The binder covers a patch of MepB made of loops, several strands and a short stretch of helix, where lysines and arginines lie among acidic, polar and aromatic side chains. It is a 73-residue minibinder with three helices and an acidic tail. All structures and binding effects described here are computed predictions, not measurements.

MepB target: MTNSSKIFSEIQLLNNSIFKVCGIELENVETEKESQEYSAHNFELNKQKVKFRMAKITPTKTGQFVTIWKRNENGITEPHNVDDVFEFYLIVTRQAERFGVFIFDKTVLSENRILTSKKGEGKRGIRVYPNWSVTENKQAQKTQNWQTKYFVEIGNGIETDLNKVKKLLKIELEKN

Starting binder: MKKLEELEELMEEFKEQTGESGDDLMKVVKKRKDKVLKKSKGDPEKYIKKMIKLYKSLDREYFDDDYDDEDDE

Co-folded model of the target and the binder:
Amino acid sequence: MTNSSKIFSEIQLLNNSIFKVCGIELENVETEKESQEYSAHNFELNKQKVKFRMAKITPTKTGQFVTIWKRNENGITEPHNVDDVFEFYLIVTRQAERFGVFIFDKTVLSENRILTSKKGEGKRGIRVYPNWSVTENKQAQKTQNWQTKYFVEIGNGIETDLNKVKKLLKIELEKN
Amino acid sequence: MKKLEELEELMEEFKEQTGESGDDLMKVVKKRKDKVLKKSKGDPEKYIKKMIKLYKSLDREYFDDDYDDEDDE
Repeated sequence: MTNSSKIFSEIQLLNNSIFKVCGIELENVETEKESQEYSAHNFELNKQKVKFRMAKITPTKTGQFVTIWKRNENGITEPHNVDDVFEFYLIVTRQAERFGVFIFDKTVLSENRILTSKKGEGKRGIRVYPNWSVTENKQAQKTQNWQTKYFVEIGNGIETDLNKVKKLLKIELEKN
Repeated sequence: MKKLEELEELMEEFKEQTGESGDDLMKVVKKRKDKVLKKSKGDPEKYIKKMIKLYKSLDREYFDDDYDDEDDE
């Protein structure tokens, strides 16, 4: 009776709108104790580990912000490492009636220096720009350009690009 | 006047971004604020300019945030 009320609504929306439709099994949805301001969860998609966040609009800047940190044994925030155990970071954005998800894997995050590696320390948070964000400065425009390659808009009469979802989650596309 | 408004916006953004979970980051701001105050030697315009640079540097270091073209010195 209470299982559906226990799952965060945006995760339920993703499950109903893209995961089930693509034949992807959602399991083991758990809230993280940290970063509750960004609705931090962990779950599995076809046994692959996923970190989930919901970005938020901040008072004075375009786009939305999300923390993507972990906490060490001394309670200090630090970036994720390329060796951390997860396959995807899913970041949802909502603004008025528009909603969508960024699907980032480790390769994308590492190439953009978000994960800590031998090349240097990563980042504790990033700003994301869904396709509907109006970016006016050149740096934000460049960021939006690469990020939207990994963005899927969902809902309110917008046809969801399920082939893009399958490619980003590395699901073999069906022939027909 | 415009610089003070810019600083207030940067401060508001950083606080909102770090949230309650980012207490360790806010401690860094507090420690560095004391150094900026000393270096500014009671000059409020120098203080404001240095604090703007501090917040922008922390955002770039921690959050990979995107800013407009470099301001004048």

Each variant is made from the parent, the best design so far, and compared with it. Residues belong to the binder unless assigned to the target.

## Variant 1

What does S21E do in the loop after helix 1?

Prediction: Modelled affinity increases, and S21E is kept. Serine hydrogen-bonds to target E37 and rests on target W69. Glutamate instead lies against target E34 and bonds to the backbone of target S35, retaining a backbone bond to target R71. Its longer reach may outweigh the loss of Q17's backbone bond to target Y38.

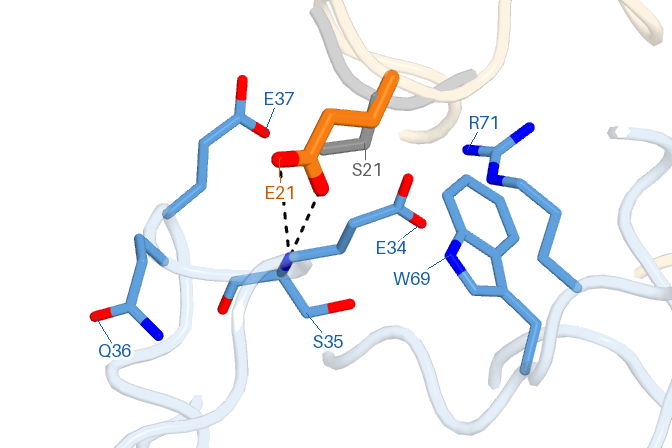
S21E near target E34, S35, E37 and R71, with the old side chain gray, the new orange and target residues blue. In every panel, a dashed line is a polar contact in that particular model; the description keeps to bonds found in a majority of the models.

## Variant 2

How does D24L/D65S/E73M fare?

Prediction: Computed affinity decreases sharply, so the parent stays. In helix 2, D24 hydrogen-bonds to the side chain and backbone of target T77, whereas leucine only packs against target I76. Neither replaced tail residue has a steady partner in the parent, making D24L the likeliest cause, though it is not tested alone.

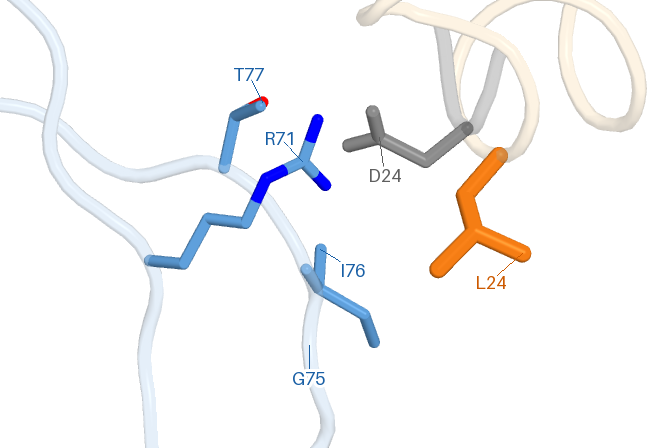
D24L beside target I76 and T77.

## Variant 3

What follows from D64G, just past helix 3?

Prediction: Expected affinity increases, and D64G joins S21E. Aspartate's hydrogen bond to the backbone of target R127 gives way to a glancing contact with target K123. The contacts do not explain the gain; glycine's flexibility may help the tail settle.

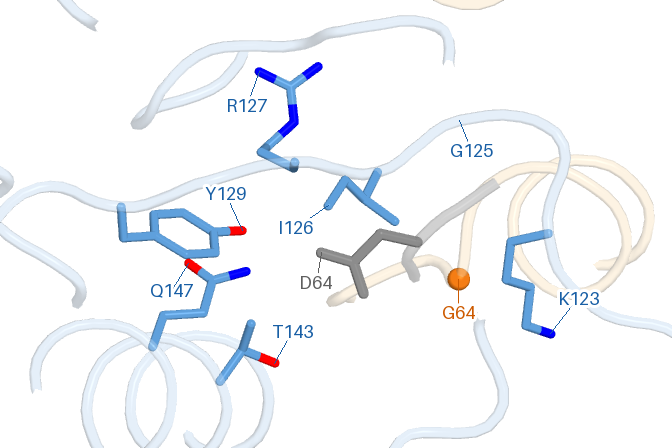
D64G near target K123 and R127.

## Variant 4

What happens with E12F/L25H/Y67E?

Prediction: There is a large decrease in modelled affinity, and the swaps are dropped. The binder shifts its pose. In the parent, E12, L25 and Y67 lean on target P59, R124 and K61, respectively; now F12 and E67 only graze the surface, and H25 has no stable partner. No single swap can be blamed.

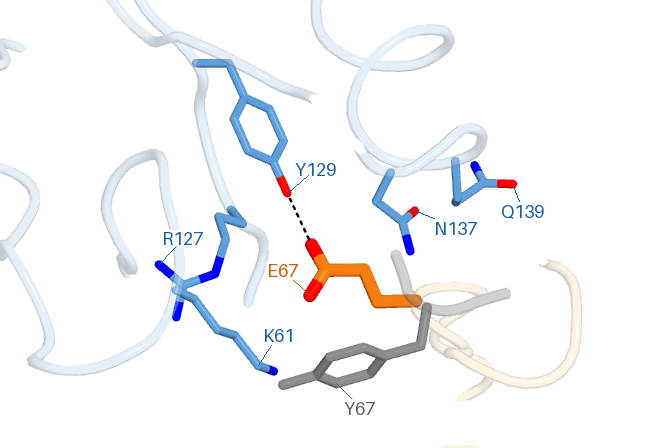
Y67E with target K61, R127 and Q139.

## Variant 5

Does T18V matter in helix 1?

Prediction: Computed affinity is essentially unchanged, and T18 stays. These similarly sized side chains both just brush target W69, suggesting that the hydroxyl adds little. E13 loses some contact with target T60 and K61 at no evident cost.

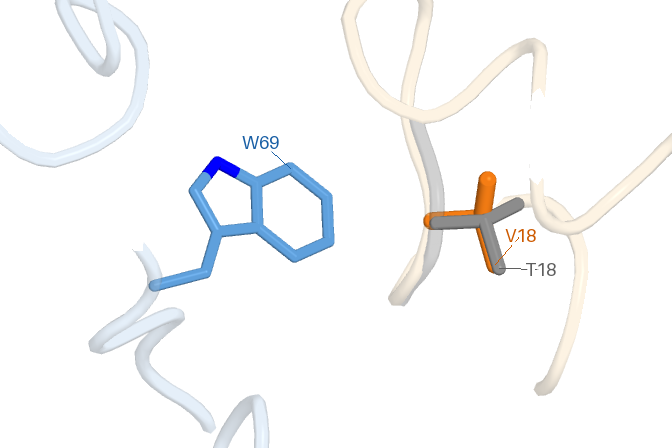
T18V beside target W69.

## Variant 6

How does L25Y/E61D/F63W compare?

Prediction: Modelled affinity decreases steeply, and the parent stands. Y25 loses leucine's packing against target R124, while D61 only skims that residue. In helix 3, W63 retains contact with target F65 and R124 and reaches target T67, but Q17 loses its bond to target R127. The bulkier rings may unsettle the fit, though neither is tested alone.

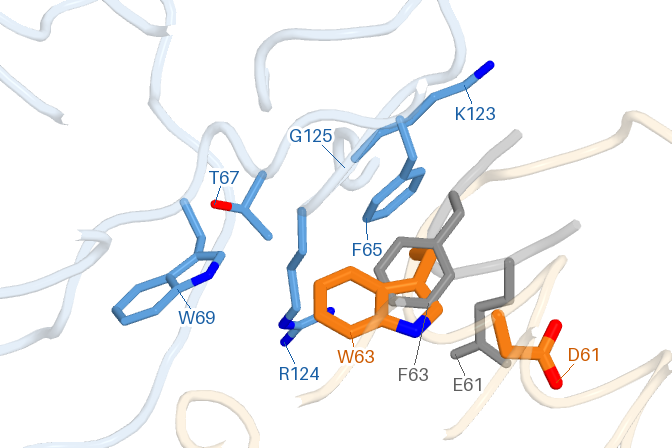
F63W and E61D near target F65, T67, R124 and G125.

## Variant 7

What does reversing a helix 3 charge with R60E do?

Prediction: Expected affinity holds level, so R60 remains. Either residue bonds to target K123 through its own backbone, which probably makes the side chain's charge unimportant.

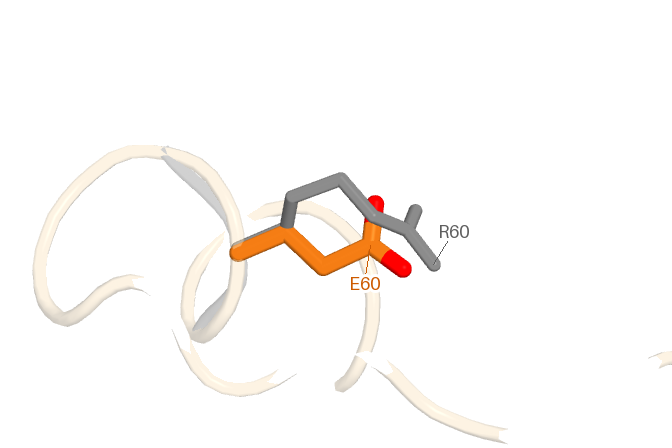
R60E, with no target residue close enough to draw.

## Variant 8

What comes of Q17E in helix 1?

Prediction: Computed affinity barely moves, and Q17 stays. Glutamate still packs against target F65 and replaces a hydrogen bond to target R127 with salt bridges to target K61 and R127. Y67 loses its packing against target K61; this, or the cost of partly burying a charge, may cancel the gain.

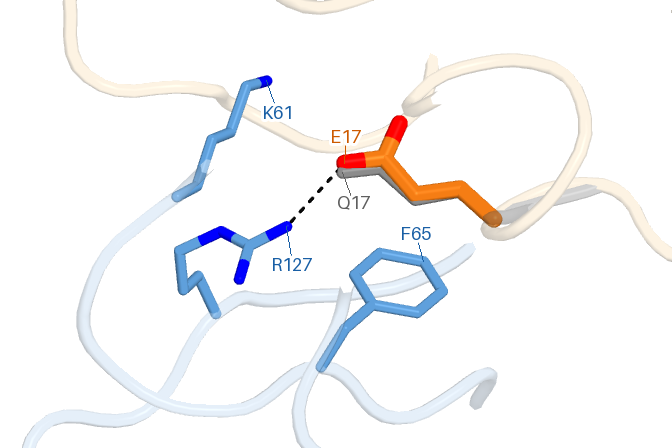
Q17E among target K61, F65 and R127.

## Variant 9

How does the loop swap G22Q perform?

Prediction: Modelled affinity is about the same, and G22 stays. Glycine hardly meets target W69 and R71, whereas glutamine lies against target W69 and T77 and hydrogen-bonds to target R124. Losing glycine's backbone freedom may offset these added contacts.

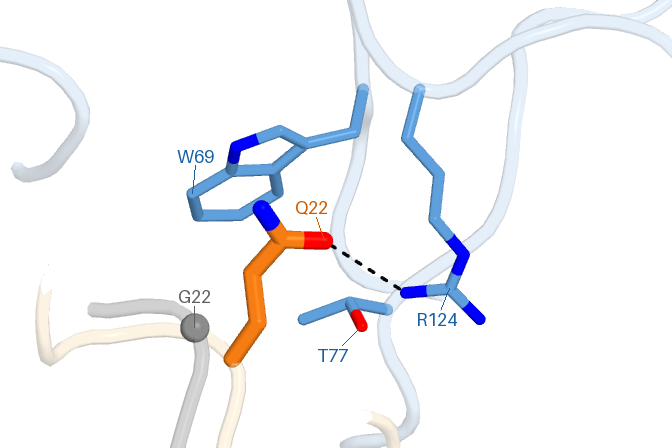
G22Q with target W69, T77 and R124.

## Variant 10

What is the effect of E21P/D59M/D68E?

Prediction: Expected affinity decreases greatly, and the set is discarded. The variant cannot be placed reliably, so its contacts are unknown. In the parent, E21 and D68 bond to the backbones of target S35 and K138, respectively, and D59 forms a salt bridge with target K61. Proline may distort the loop, but any of the swaps could contribute.

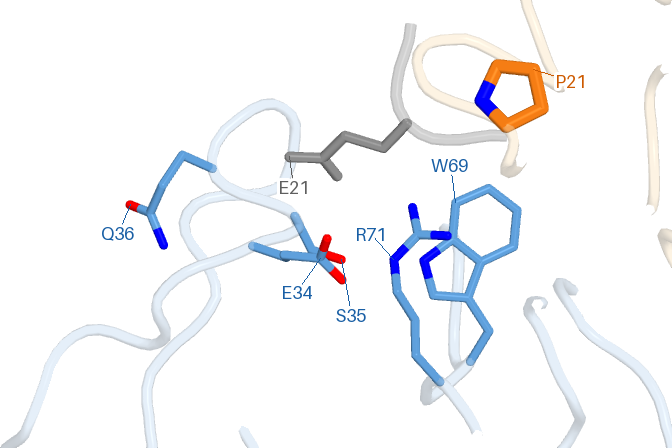
E21P laid onto the parent's pose, near target E34, S35 and R71.

## Variant 11

What does E61D do alone?

Prediction: Computed affinity stays much the same, and the swap is not kept. The shorter acid no longer sits near the like charge of target E121, but makes only faint contact with target G122 and K123. This points toward the aromatic swaps as the trouble in variant 6.

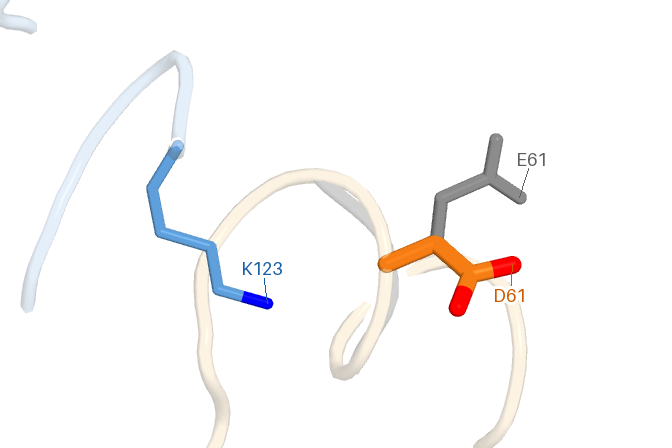
E61D beside target K123.

## Variant 12

How does G22E fare?

Prediction: Modelled affinity decreases, so glycine remains. Glutamate packs against and hydrogen-bonds to target W69, while D65 loses a salt bridge to target K61. Since the similarly sized glutamine is tolerated, charge is a likelier problem than bulk, perhaps because E20, E21 and D24 are nearby.

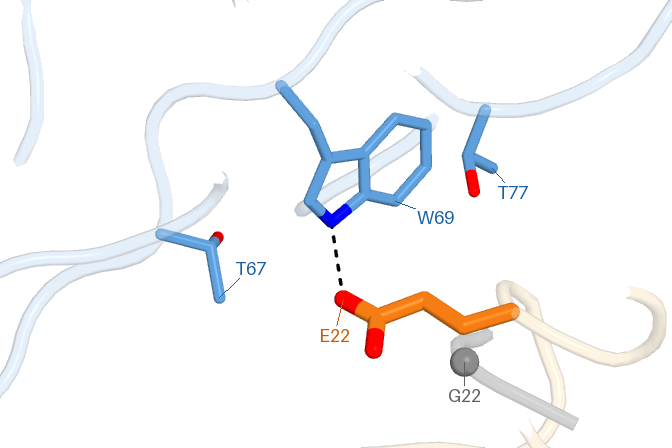
G22E near target T67, W69 and T77.

## Variant 13

What about T18M?

Prediction: A decrease in computed affinity leaves the parent in place. Like threonine and valine, methionine only grazes target W69, so the contacts offer no clear explanation. The position may suit a compact side chain.

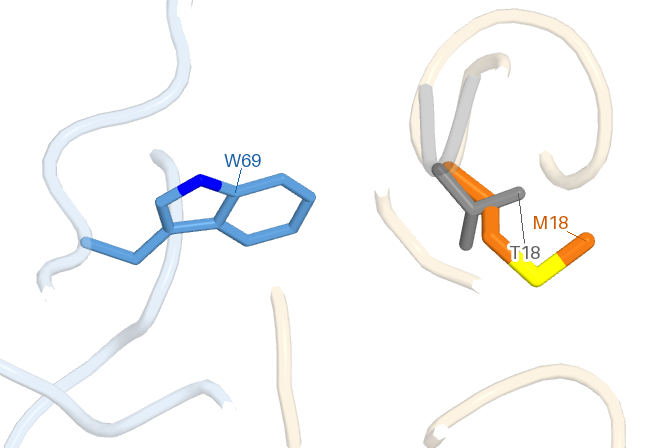
T18M beside target W69.

## Variant 14

What does D66N do in the tail?

Prediction: Expected affinity shows little change, and D66 stays. Aspartate hydrogen-bonds to target Y129, T143 and N137 and rests on target Q139 and A140; asparagine makes only light contacts. These tail bonds may be worth less than they appear.

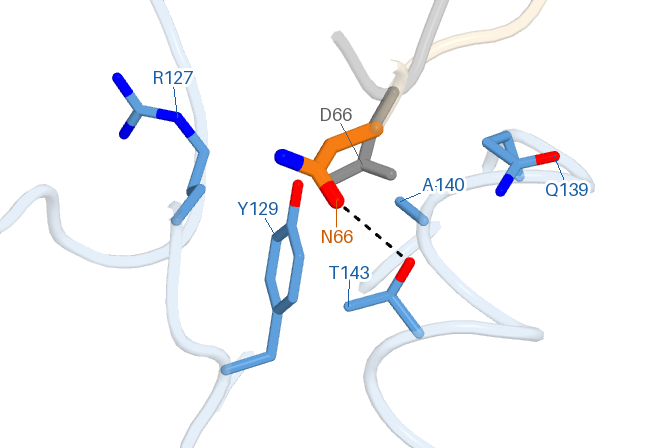
D66N with target Y129, Q139, A140 and T143.

## Variant 15

What results from E16F/E20K/E61K?

Prediction: Modelled affinity increases, and all three swaps are carried forward. In helix 1, F16 gives up a salt bridge to target K56 but still covers target K56, T58 and P59, and removes an acid near target E37. K20 gains a backbone bond to target E37, where E20 has no steady contact. Binder K61 turns a like-charge approach to target E121 into a salt bridge. Better charge matching is a plausible cause, although no swap is isolated.

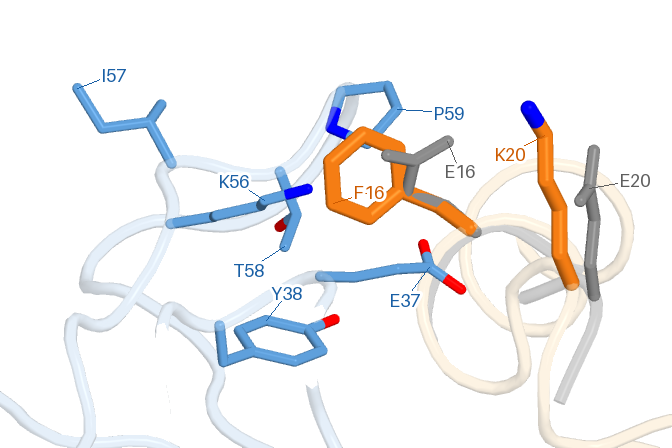
E16F and E20K near target E37, K56, T58 and P59.

## Variant 16

How does E9K in helix 1 compare?

Prediction: Computed affinity is roughly level, so E9 remains. Both side chains rest against target T60, probably through their carbon stems, which would make charge secondary.

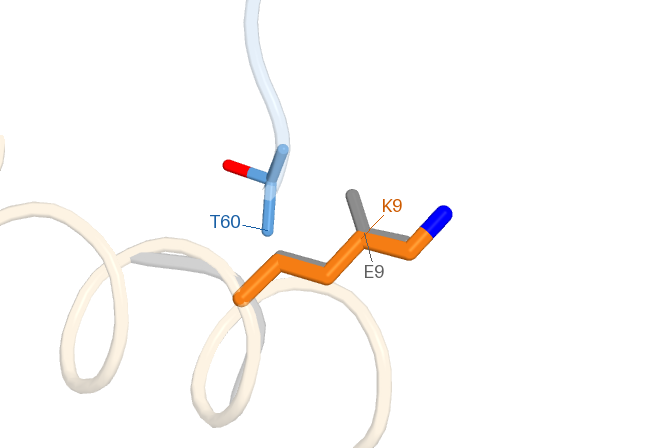
E9K beside target T60.

## Variant 17

What does S40A do in helix 2?

Prediction: No real change appears in modelled affinity, and S40 stays. Neither residue steadily contacts MepB, and a new salt bridge between D65 and target R127 brings no evident benefit.

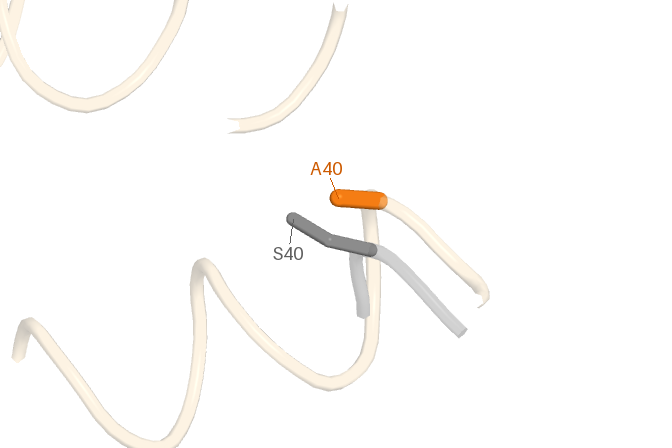
S40A, with no target residue near enough to show.

## What MepB wants from a binder

The best design carries E16F/E20K/S21E/E61K/D64G. Its predicted affinity is far above that of the start, and its interface is modelled with confidence.

Final binder: MKKLEELEELMEEFKFQTGKEGDDLMKVVKKRKDKVLKKSKGDPEKYIKKMIKLYKSLDRKYFGDDYDDEDDE

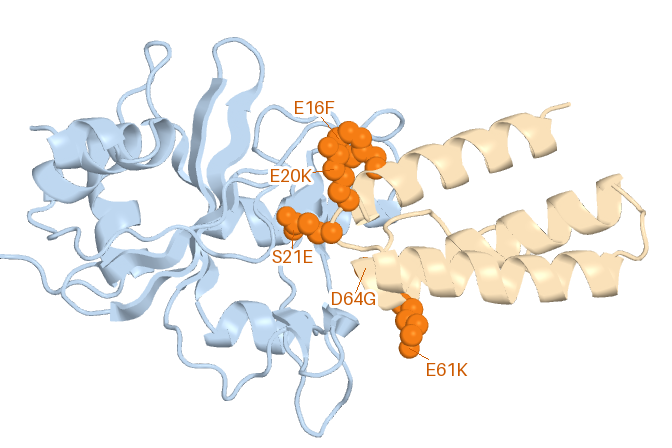
The final complex, with MepB pale blue, the binder pale orange and side chains changed from the start as orange spheres.

The predictions favor nonpolar packing surrounded by well-placed polar groups. F16 covers target K56, T58 and P59; L25, Y62 and F63 gather around target R124, with F63 also meeting target F65. Among the acids, E13 bonds to target T58 and T60, E21 to the backbone of target S35, D24 to target T77, and D59 to target K61. Glycine is preferred to aspartate at 64. Lysines at 20 and 61, tested only together with F16, appear to suit target E37 and E121.

The predictions argue against glutamate at 22 and methionine at 18 and, less certainly because the swaps come in groups, against proline at 21, leucine at 24 and rings at 25. Positions 9, 40 and 60 tolerate the swaps tried, and extra contacts alone, as at 17 and 22, do not ensure higher predicted affinity.